The target is the transcriptional repressor PagR from Planctomycetota.

Target sequence: MQSASKPTEQELELKVLEMAADVLKVLAHPYRLKIVELLSENRLSVGDLAEHLDLAHNAVSQHLSQMKAHGILDVVRVGRTAYYHVINPNATNVIKCIKEHGCGRKQ

Starting nanobody, numbered sequentially along the chain: QVQLVESGGGSVQAGGSLRLSCAASGTTDRLHILGWFRQAPGKEREGVAALIGSGGPAYYADSVKGRFTVSLDNAKNTVYLQMNSLKPEDTALYYCAARERSGGDLFSESSYKYWGQGTQVTVSA

Backbone model:
Amino acid sequence: MQSASKPTEQELELKVLEMAADVLKVLAHPYRLKIVELLSENRLSVGDLAEHLDLAHNAVSQHLSQMKAHGILDVVRVGRTAYYHVINPNATNVIKCIKEHGCGRKQ
Amino acid sequence: QVQLVESGGGSVQAGGSLRLSCAASGTTDRLHILGWFRQAPGKEREGVAALIGSGGPAYYADSVKGRFTVSLDNAKNTVYLQMNSLKPEDTALYYCAARERSGGDLFSESSYKYWGQGTQVTVSA
């Protein structure tokens, strides 16, 4: 469908696409996508995430560690409890896209 | 450089409510975590509540859970602490604090780079 507006569209530079590809590669797992969704909506500890996902603590911890190492999450400590949170807005935007459009896989 | 100015302190009877404000100015775009601390007379300063960015999760000390709520108004660069069901034990000088670090101990004073001068809250029995 043609747009009603025809501005000069800026092509994305390869550097930007490489950064986006890194985020997408890290998020290419259903559990990691679910972790982003849950952490965007809730204050969850590692134990809470393990319980919610029905995964062993070490499996959740491995996902969280990889996501943190790639700048998707960071961790804060409150007393004896660690809480992860999303620090990459692109990860949040991926979840929003999926909720709104199913990433083009509807039907 | 970031400047933090607290307001909204005062005296209230037990069971009452107060809302503290912390206006942030300067180069605030790099701030990741905004926090509230308090110091009662003769005690060490302790963390009360913290908010991770705009729209991120909020965290609370156990002593204030369910009674205090932290929030942010991005348009005004202002952090609020809504304090309900106040107790005499909540009497303290309340400080707004901010930090650039996104991880680590949330209620460690040393992790916060910017501090306000404090606003007094007094809760009478």

All structures and effects on binding below are predictions drawn from a computer model of the interface, not measurements.

## Design 1: CDR1 and CDR2

H32K/P57F is favored by the calculation over the starting design and becomes the incumbent. In CDR2, P57 rests only against target R43, whereas F57 extends along the target's E41, N42 and R43. In CDR1, H32 grazes target I87, and K32 has no lasting contact. The broad aromatic face probably helps by covering more of the target's loop, though the two substitutions are not separated.

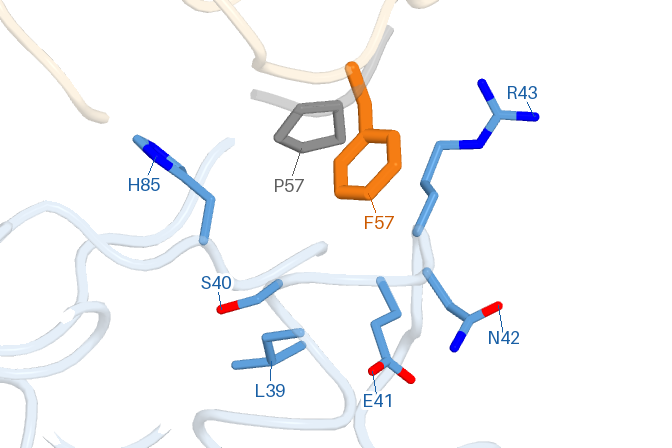
P57F beside target E41, N42 and R43, with the old side chain in gray, the new one in orange and target residues in blue. Only one of the repeated predictions is pictured each time, with dashes for its possible hydrogen bonds; the discussion ignores those that don't recur across predictions.

## Design 2: neighbors in CDR3

The calculation strongly disfavors D105Q/L106Y, and the model cannot place the variant reliably. In the incumbent, D105 only brushes target R77, while L106 lies against target V76 and V78 and pairs its backbone with that of R77. Leucine suits those nonpolar valines. A polar-tipped ring may suit them less, although the lost charge at 105 could also matter.

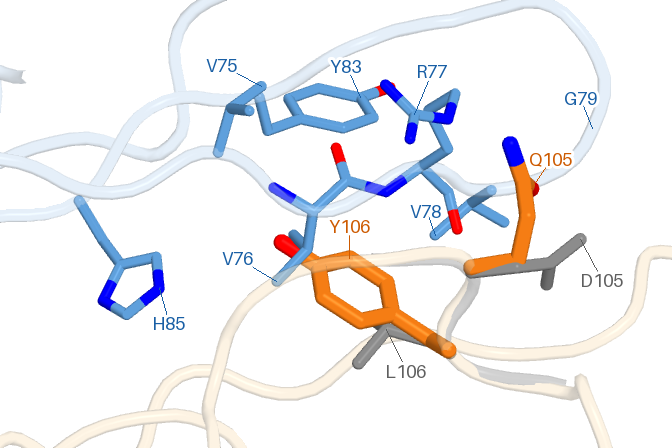
D105Q/L106Y overlaid on the incumbent's pose, near target V76, R77 and V78.

## Design 3: neighbors in CDR2

A58Y/Y59F makes no appreciable difference to the calculation, so the incumbent stays. Binder residue 58 hydrogen-bonds to target R43 through its backbone, which tyrosine does as well as alanine. F59 keeps the tyrosine's contacts with target R43, V78 and Y83, though not V76. The hydroxyl at 59 appears dispensable.

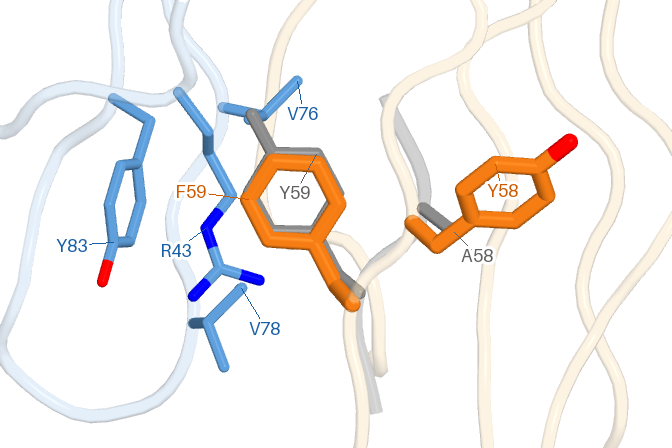
A58Y/Y59F with target R43, V76, V78 and Y83.

## Design 4: along CDR3

S102Y/G104M/F107W is heavily disfavored, with no dependable binding mode. In the incumbent, S102 hydrogen-bonds to target D74 and, through its backbone, to H85. G104 pairs with the backbone of target V75 and R77, and F107 covers V78. All three replacements add bulk to a loop that hugs the target's strand, so crowding is plausible but cannot be assigned to any one of them.

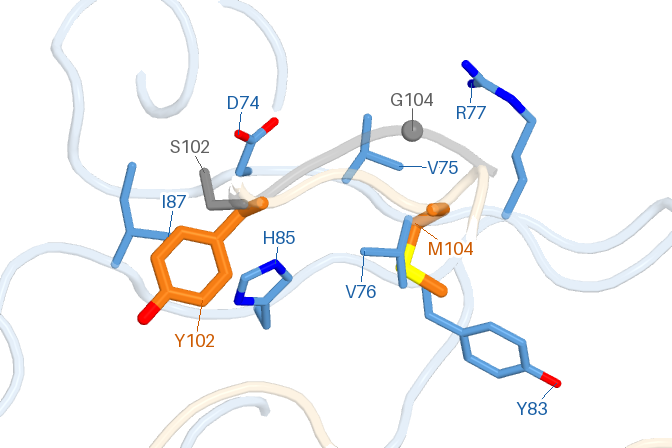
S102Y and G104M superimposed on the incumbent's pose, near target D74, V75, R77 and H85.

## Design 5: CDR2 and CDR3

With Y59R/S102A, the calculation turns sharply against the design and leaves its placement uncertain. Arginine replaces the binder ring that sat among target R43, V78 and Y83, potentially putting one positive charge beside another. Alanine lacks the serine hydroxyl that can bond to target D74. Either change could be responsible.

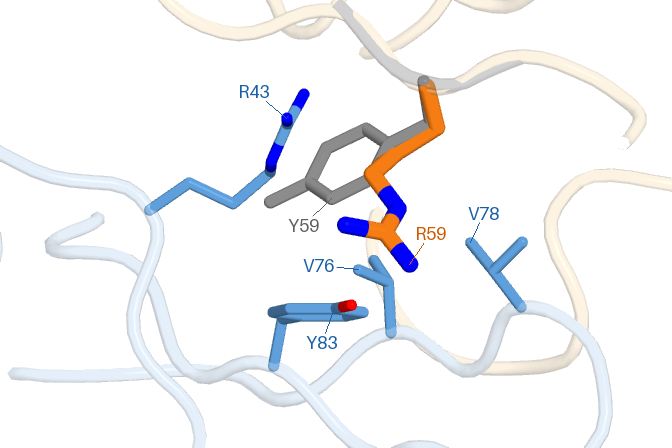
Y59R laid onto the incumbent's pose, with target R43, V76, V78 and Y83.

## Design 6: positions 103 and 106

G103F/L106I is strongly disfavored by the calculation, and no trustworthy complex emerges. The incumbent's G103 gives a backbone hydrogen bond to target D74, and phenylalanine may restrict the loop shape that allows it. Isoleucine keeps the nonpolar character of L106 but branches nearer the backbone, which could alter its fit on target V76 and V78.

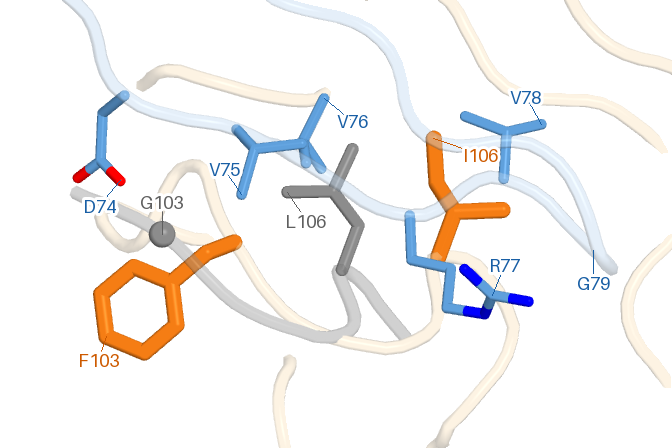
G103F/L106I with the target stretch from D74 to G79.

## Design 7: positions 103 and 106 again

G103I/L106D also falls far behind the incumbent, without a reliable docking. A branched side chain replaces the flexible binder glycine next to target D74. Aspartate puts a charge where leucine covered target V76 and V78, and those valines offer nothing to compensate for stripping water from it. Both are plausible penalties.

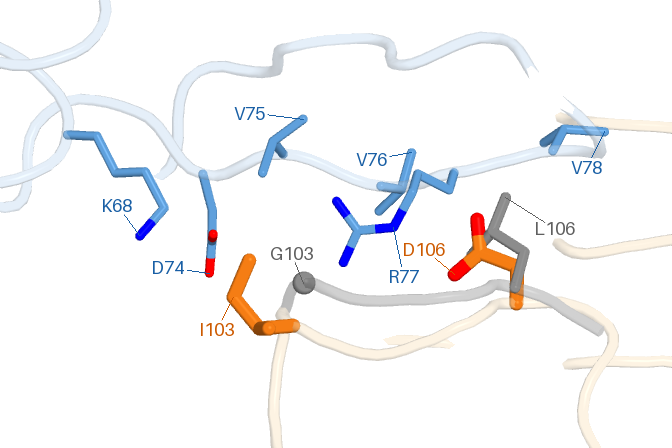
G103I/L106D overlaid on the incumbent's pose, near target D74, V76, R77 and V78.

## Design 8: positions 57 and 102

The calculation disfavors F57P/S102W by a wide margin and cannot settle the binder's position. The substitution at 57 removes the ring lying along target E41 to R43, but proline was compatible with the starting interface. That casts more suspicion on tryptophan, which replaces a small hydrogen-bonding side chain at target D74 with a very large one.

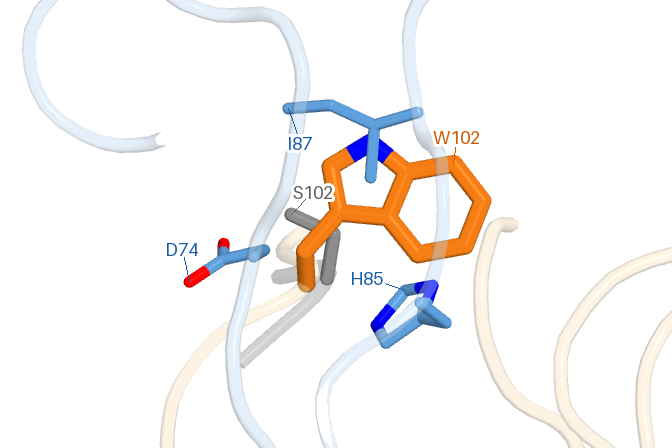
S102W superimposed on the incumbent's pose, beside target D74, H85 and I87.

## Design 9: CDR1 and CDR3

I33H/L106Y is heavily disfavored, and the modelled arrangement is unreliable. In the incumbent, I33 just reaches target V76, and L106 covers both V76 and V78, so this nonpolar patch is offered more polar partners. Y106 has now appeared in two strongly disfavored designs, which is suggestive, although neither tests it alone.

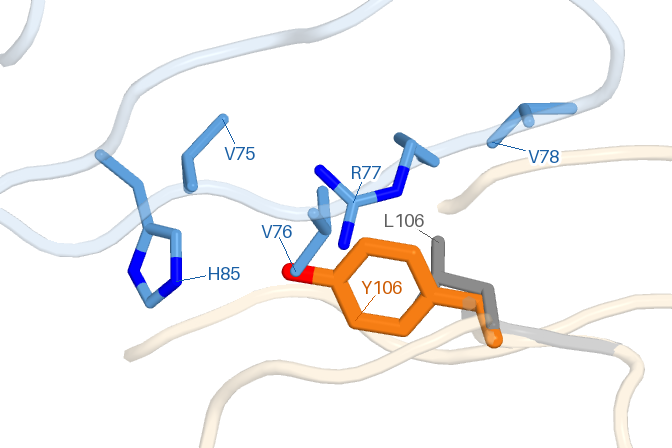
L106Y laid onto the incumbent's pose, with target V76, R77 and V78.

## Design 10: positions 58 and 102

A58D/S102H is disfavored by the calculation. D58 keeps the backbone bond to target R43 and adds a salt bridge with it. H102 rests against target D74 and I87 but loses the serine's hydrogen bonds to D74 and H85, and binder G103 loses its bond to D74 too. The disrupted CDR3 network seems to outweigh any benefit of the new charge pair.

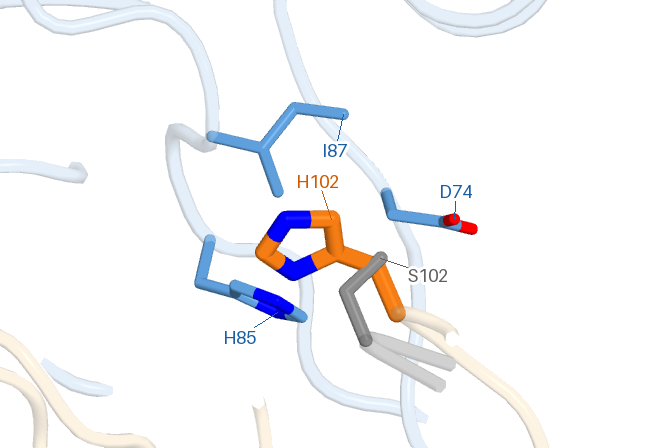
S102H with target D74, H85 and I87.

## Design 11: two CDR2 glycines

The calculation favors G53T/G55N, which becomes the incumbent while retaining K32 and F57. Neither glycine had a persistent target contact. T53 still has none, and N55 only skims target H85. The contacts do not explain the gain, though replacing glycines might steady CDR2 in a useful shape.

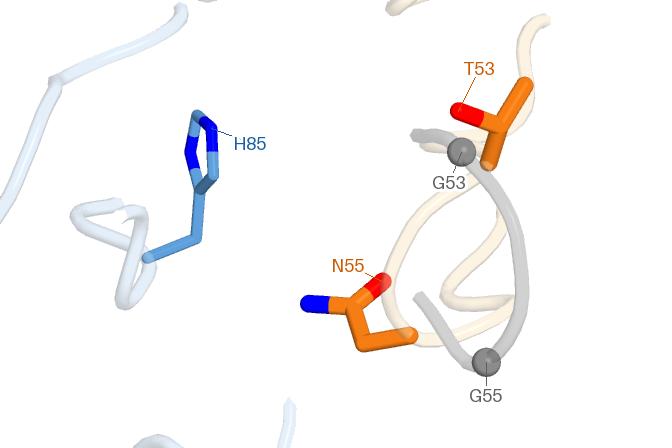
G53T/G55N with target H85.

## Design 12: positions 54 and 111

S54R/S111T comes out level with the incumbent and is not kept. Binder S54 is in marginal contact with target V86. The longer R54 hydrogen-bonds to the V86 backbone and to target T92, and lies against I87. Binder position 111 stays clear of the target. The added contacts bring no predicted gain, perhaps because holding a flexible arginine in place has its own cost.

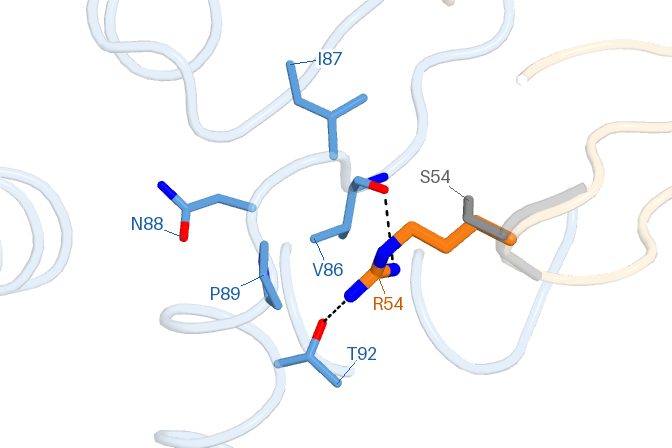
S54R with target V86, I87, P89 and T92.

## Design 13: three conservative substitutions

The calculation is indifferent to I52L/D105E/S111T, and the incumbent stands. L52 keeps the isoleucine's contact with target H85 but loses V76. The longer E105 settles against target R77, which D105 scarcely reached, and T111 again makes no contact. A small loss and a small gain may cancel, or each change may be neutral.

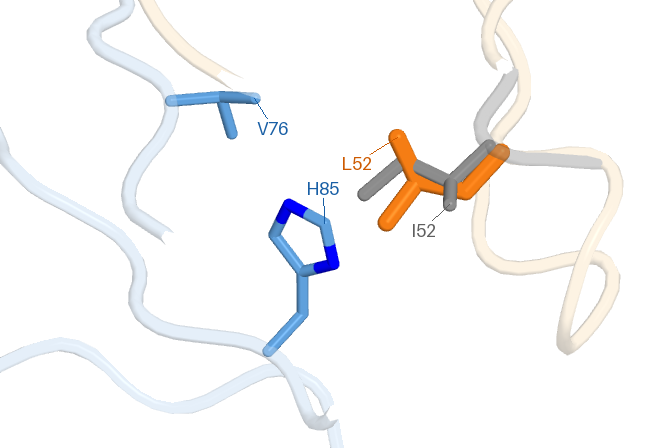
I52L beside target V76 and H85.

## Design 14: positions 57 and 103

F57K/G103T is strongly disfavored, leaving no credible placement on the target. Lysine removes the binder's aromatic cover over target E41, N42 and R43 and brings a positive charge toward R43. Threonine replaces the glycine whose backbone bonds to target D74. The result echoes earlier designs that changed G103, but lysine may share the responsibility.

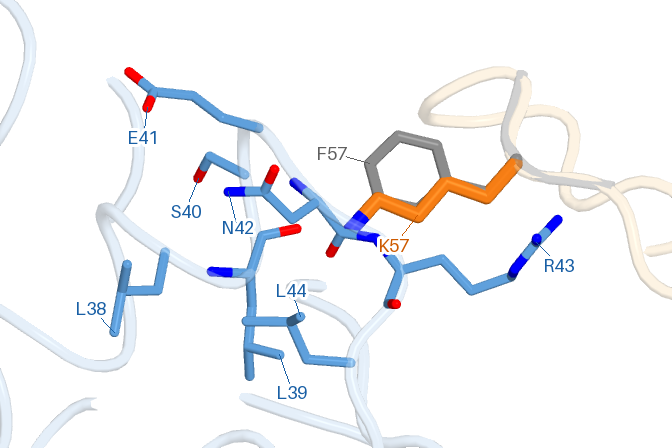
F57K overlaid on the incumbent's pose, beside the target stretch from L38 to L44.

## Design 15: back to positions 58 and 59

For A58Q/Y59L, the calculation returns a strongly unfavorable verdict. Q58 preserves the backbone bond to target R43, and L59 touches target R43, V78 and Y83 just as Y59 does. Elsewhere, binder L106 loses contact with target V76. These modest changes do not fully explain the drop. Since phenylalanine was tolerated at 59, a flat ring may fill this site better than leucine, though Q58 is not tested alone.

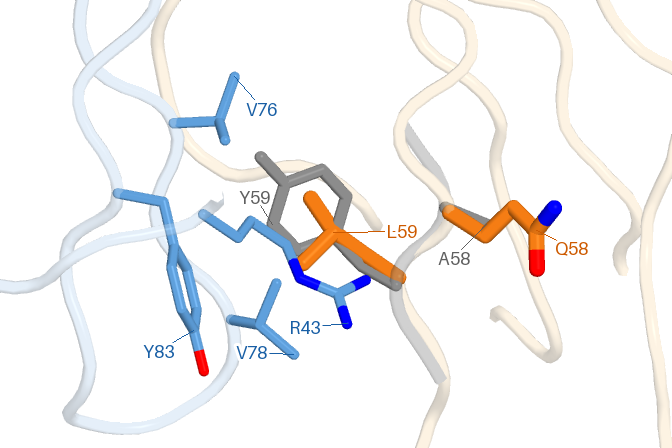
A58Q/Y59L with target R43, V76, V78 and Y83.

## Design 16: two isoleucines

I33V/I52M is disfavored by a large margin. The shorter V33 gives up a faint contact with target V76, and M52 keeps target H85 but loses V76. Binder S102 also loses its close fit against target D74 and its backbone bond to H85. L52 lost V76 without a net penalty, so the disturbance spreading into CDR3 is the likelier explanation.

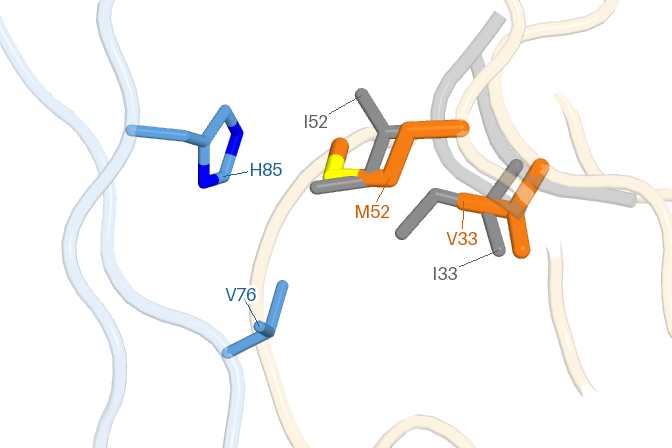
I33V/I52M with target V76 and H85.

## Design 17: positions 104 and 106

The calculation heavily disfavors G104R/L106I. R104 loses the glycine's backbone pairing with target V75 and R77 and only grazes R77. I106 keeps the backbone bond to R77 and the contact with V78, but not V76.

Nearby, binder S102 and G103 bond to the target's V75 backbone, while S102 loses its H85 bond and close fit on D74, and G103 loses its D74 bond. Binder K32 gains a salt bridge with D74. CDR3 appears to shift along the strand, and the new contacts do not compensate.

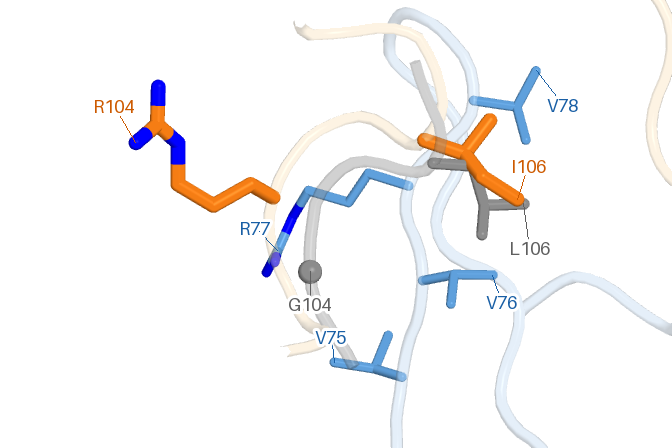
G104R/L106I with target V75, V76, R77 and V78.

## Design 18: another pair at 103 and 106

G103D/L106F is strongly disfavored by the calculation. F106 retains the leucine's contacts with target V76, V78 and R77, so a ring can fit here and size alone may not explain the tyrosine results. D103 loses the glycine's backbone bond and presses its negative charge against target D74. That repulsion is the most evident liability, although neutral replacements at 103 also appeared only in strongly disfavored designs.

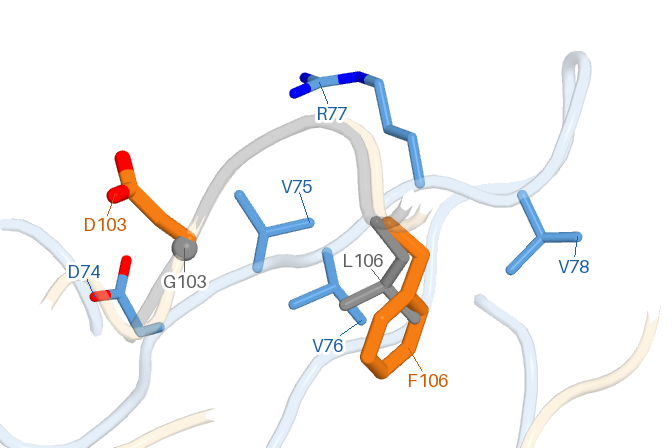
G103D/L106F with target D74, V76, R77 and V78.

## Design 19: positions 54, 99 and 105

S54R/R99T/D105E is favored by the calculation and becomes the incumbent. R54 again hydrogen-bonds to the target's V86 backbone and T92, and E105 lies against target R77. Binder R99 had a slight contact with target V76, which T99 lacks. R54 and E105 each appeared earlier in neutral designs, so the gain may come from their combination, from T99, or from both. The contacts do not distinguish these possibilities.

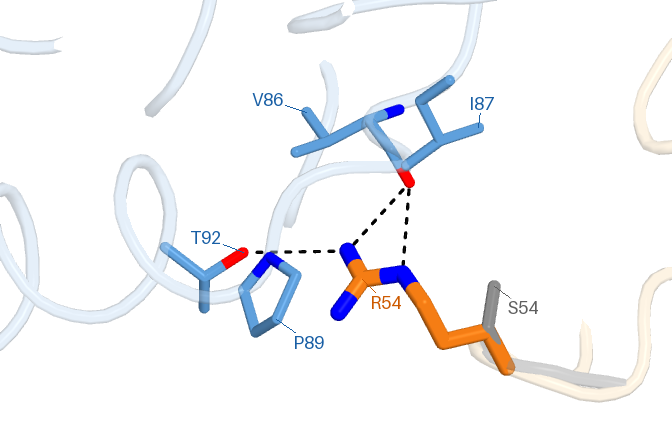
S54R beside target V86, I87, P89 and T92.

## What the predictions favor against PagR

Design 19 is the best overall, carrying H32K/G53T/S54R/G55N/P57F/R99T/D105E. It is strongly favored over the start, and its interface is modelled with confidence.

Final sequence: QVQLVESGGGSVQAGGSLRLSCAASGTTDRLKILGWFRQAPGKEREGVAALITRNGFAYYADSVKGRFTVSLDNAKNTVYLQMNSLKPEDTALYYCAATERSGGELFSESSYKYWGQGTQVTVSA

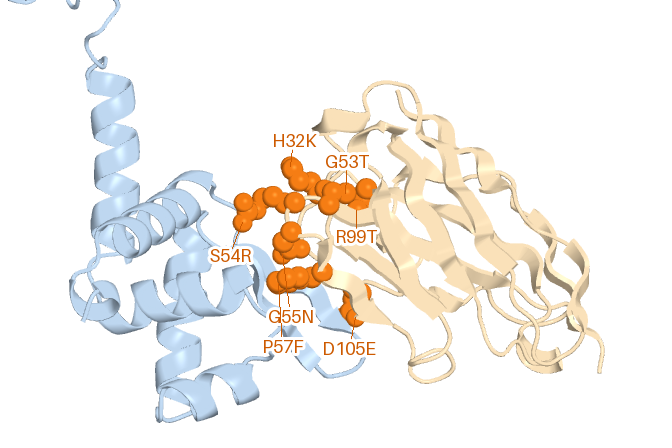
The final complex, with the target in pale blue, the binder in pale orange and side chains that differ from the start as orange spheres.

The predictions favor a compact CDR3 running along the target's D74 to V78 strand. Binder S102 supplies a small hydrogen-bonding side chain for D74 and a backbone bond to H85, while G103 and G104 bring their backbones close to D74, V75 and R77. Every design that changed one of these three binder residues is disfavored, though always alongside other substitutions. Binder L106 and F107 provide nonpolar cover for the target's valines, and E105 reaches R77.

In CDR2, the predictions favor aromatic side chains at 57, along target E41 to R43, and at 59, among R43, V78 and Y83. Binder I52 gives a nonpolar contact with target V76 and H85, with leucine tolerated. Position 58 works mainly through its backbone, and R54 reaches target V86 and T92 without a demonstrated benefit of its own.

The changes to avoid are bulk at binder positions 102 to 104, loss of the serine hydroxyl, an acid next to target D74, polar groups over V76 and V78, and positive charges in place of the rings near R43. Extra contacts have not raised predicted binding when they come at the expense of the CDR3 hydrogen bonds.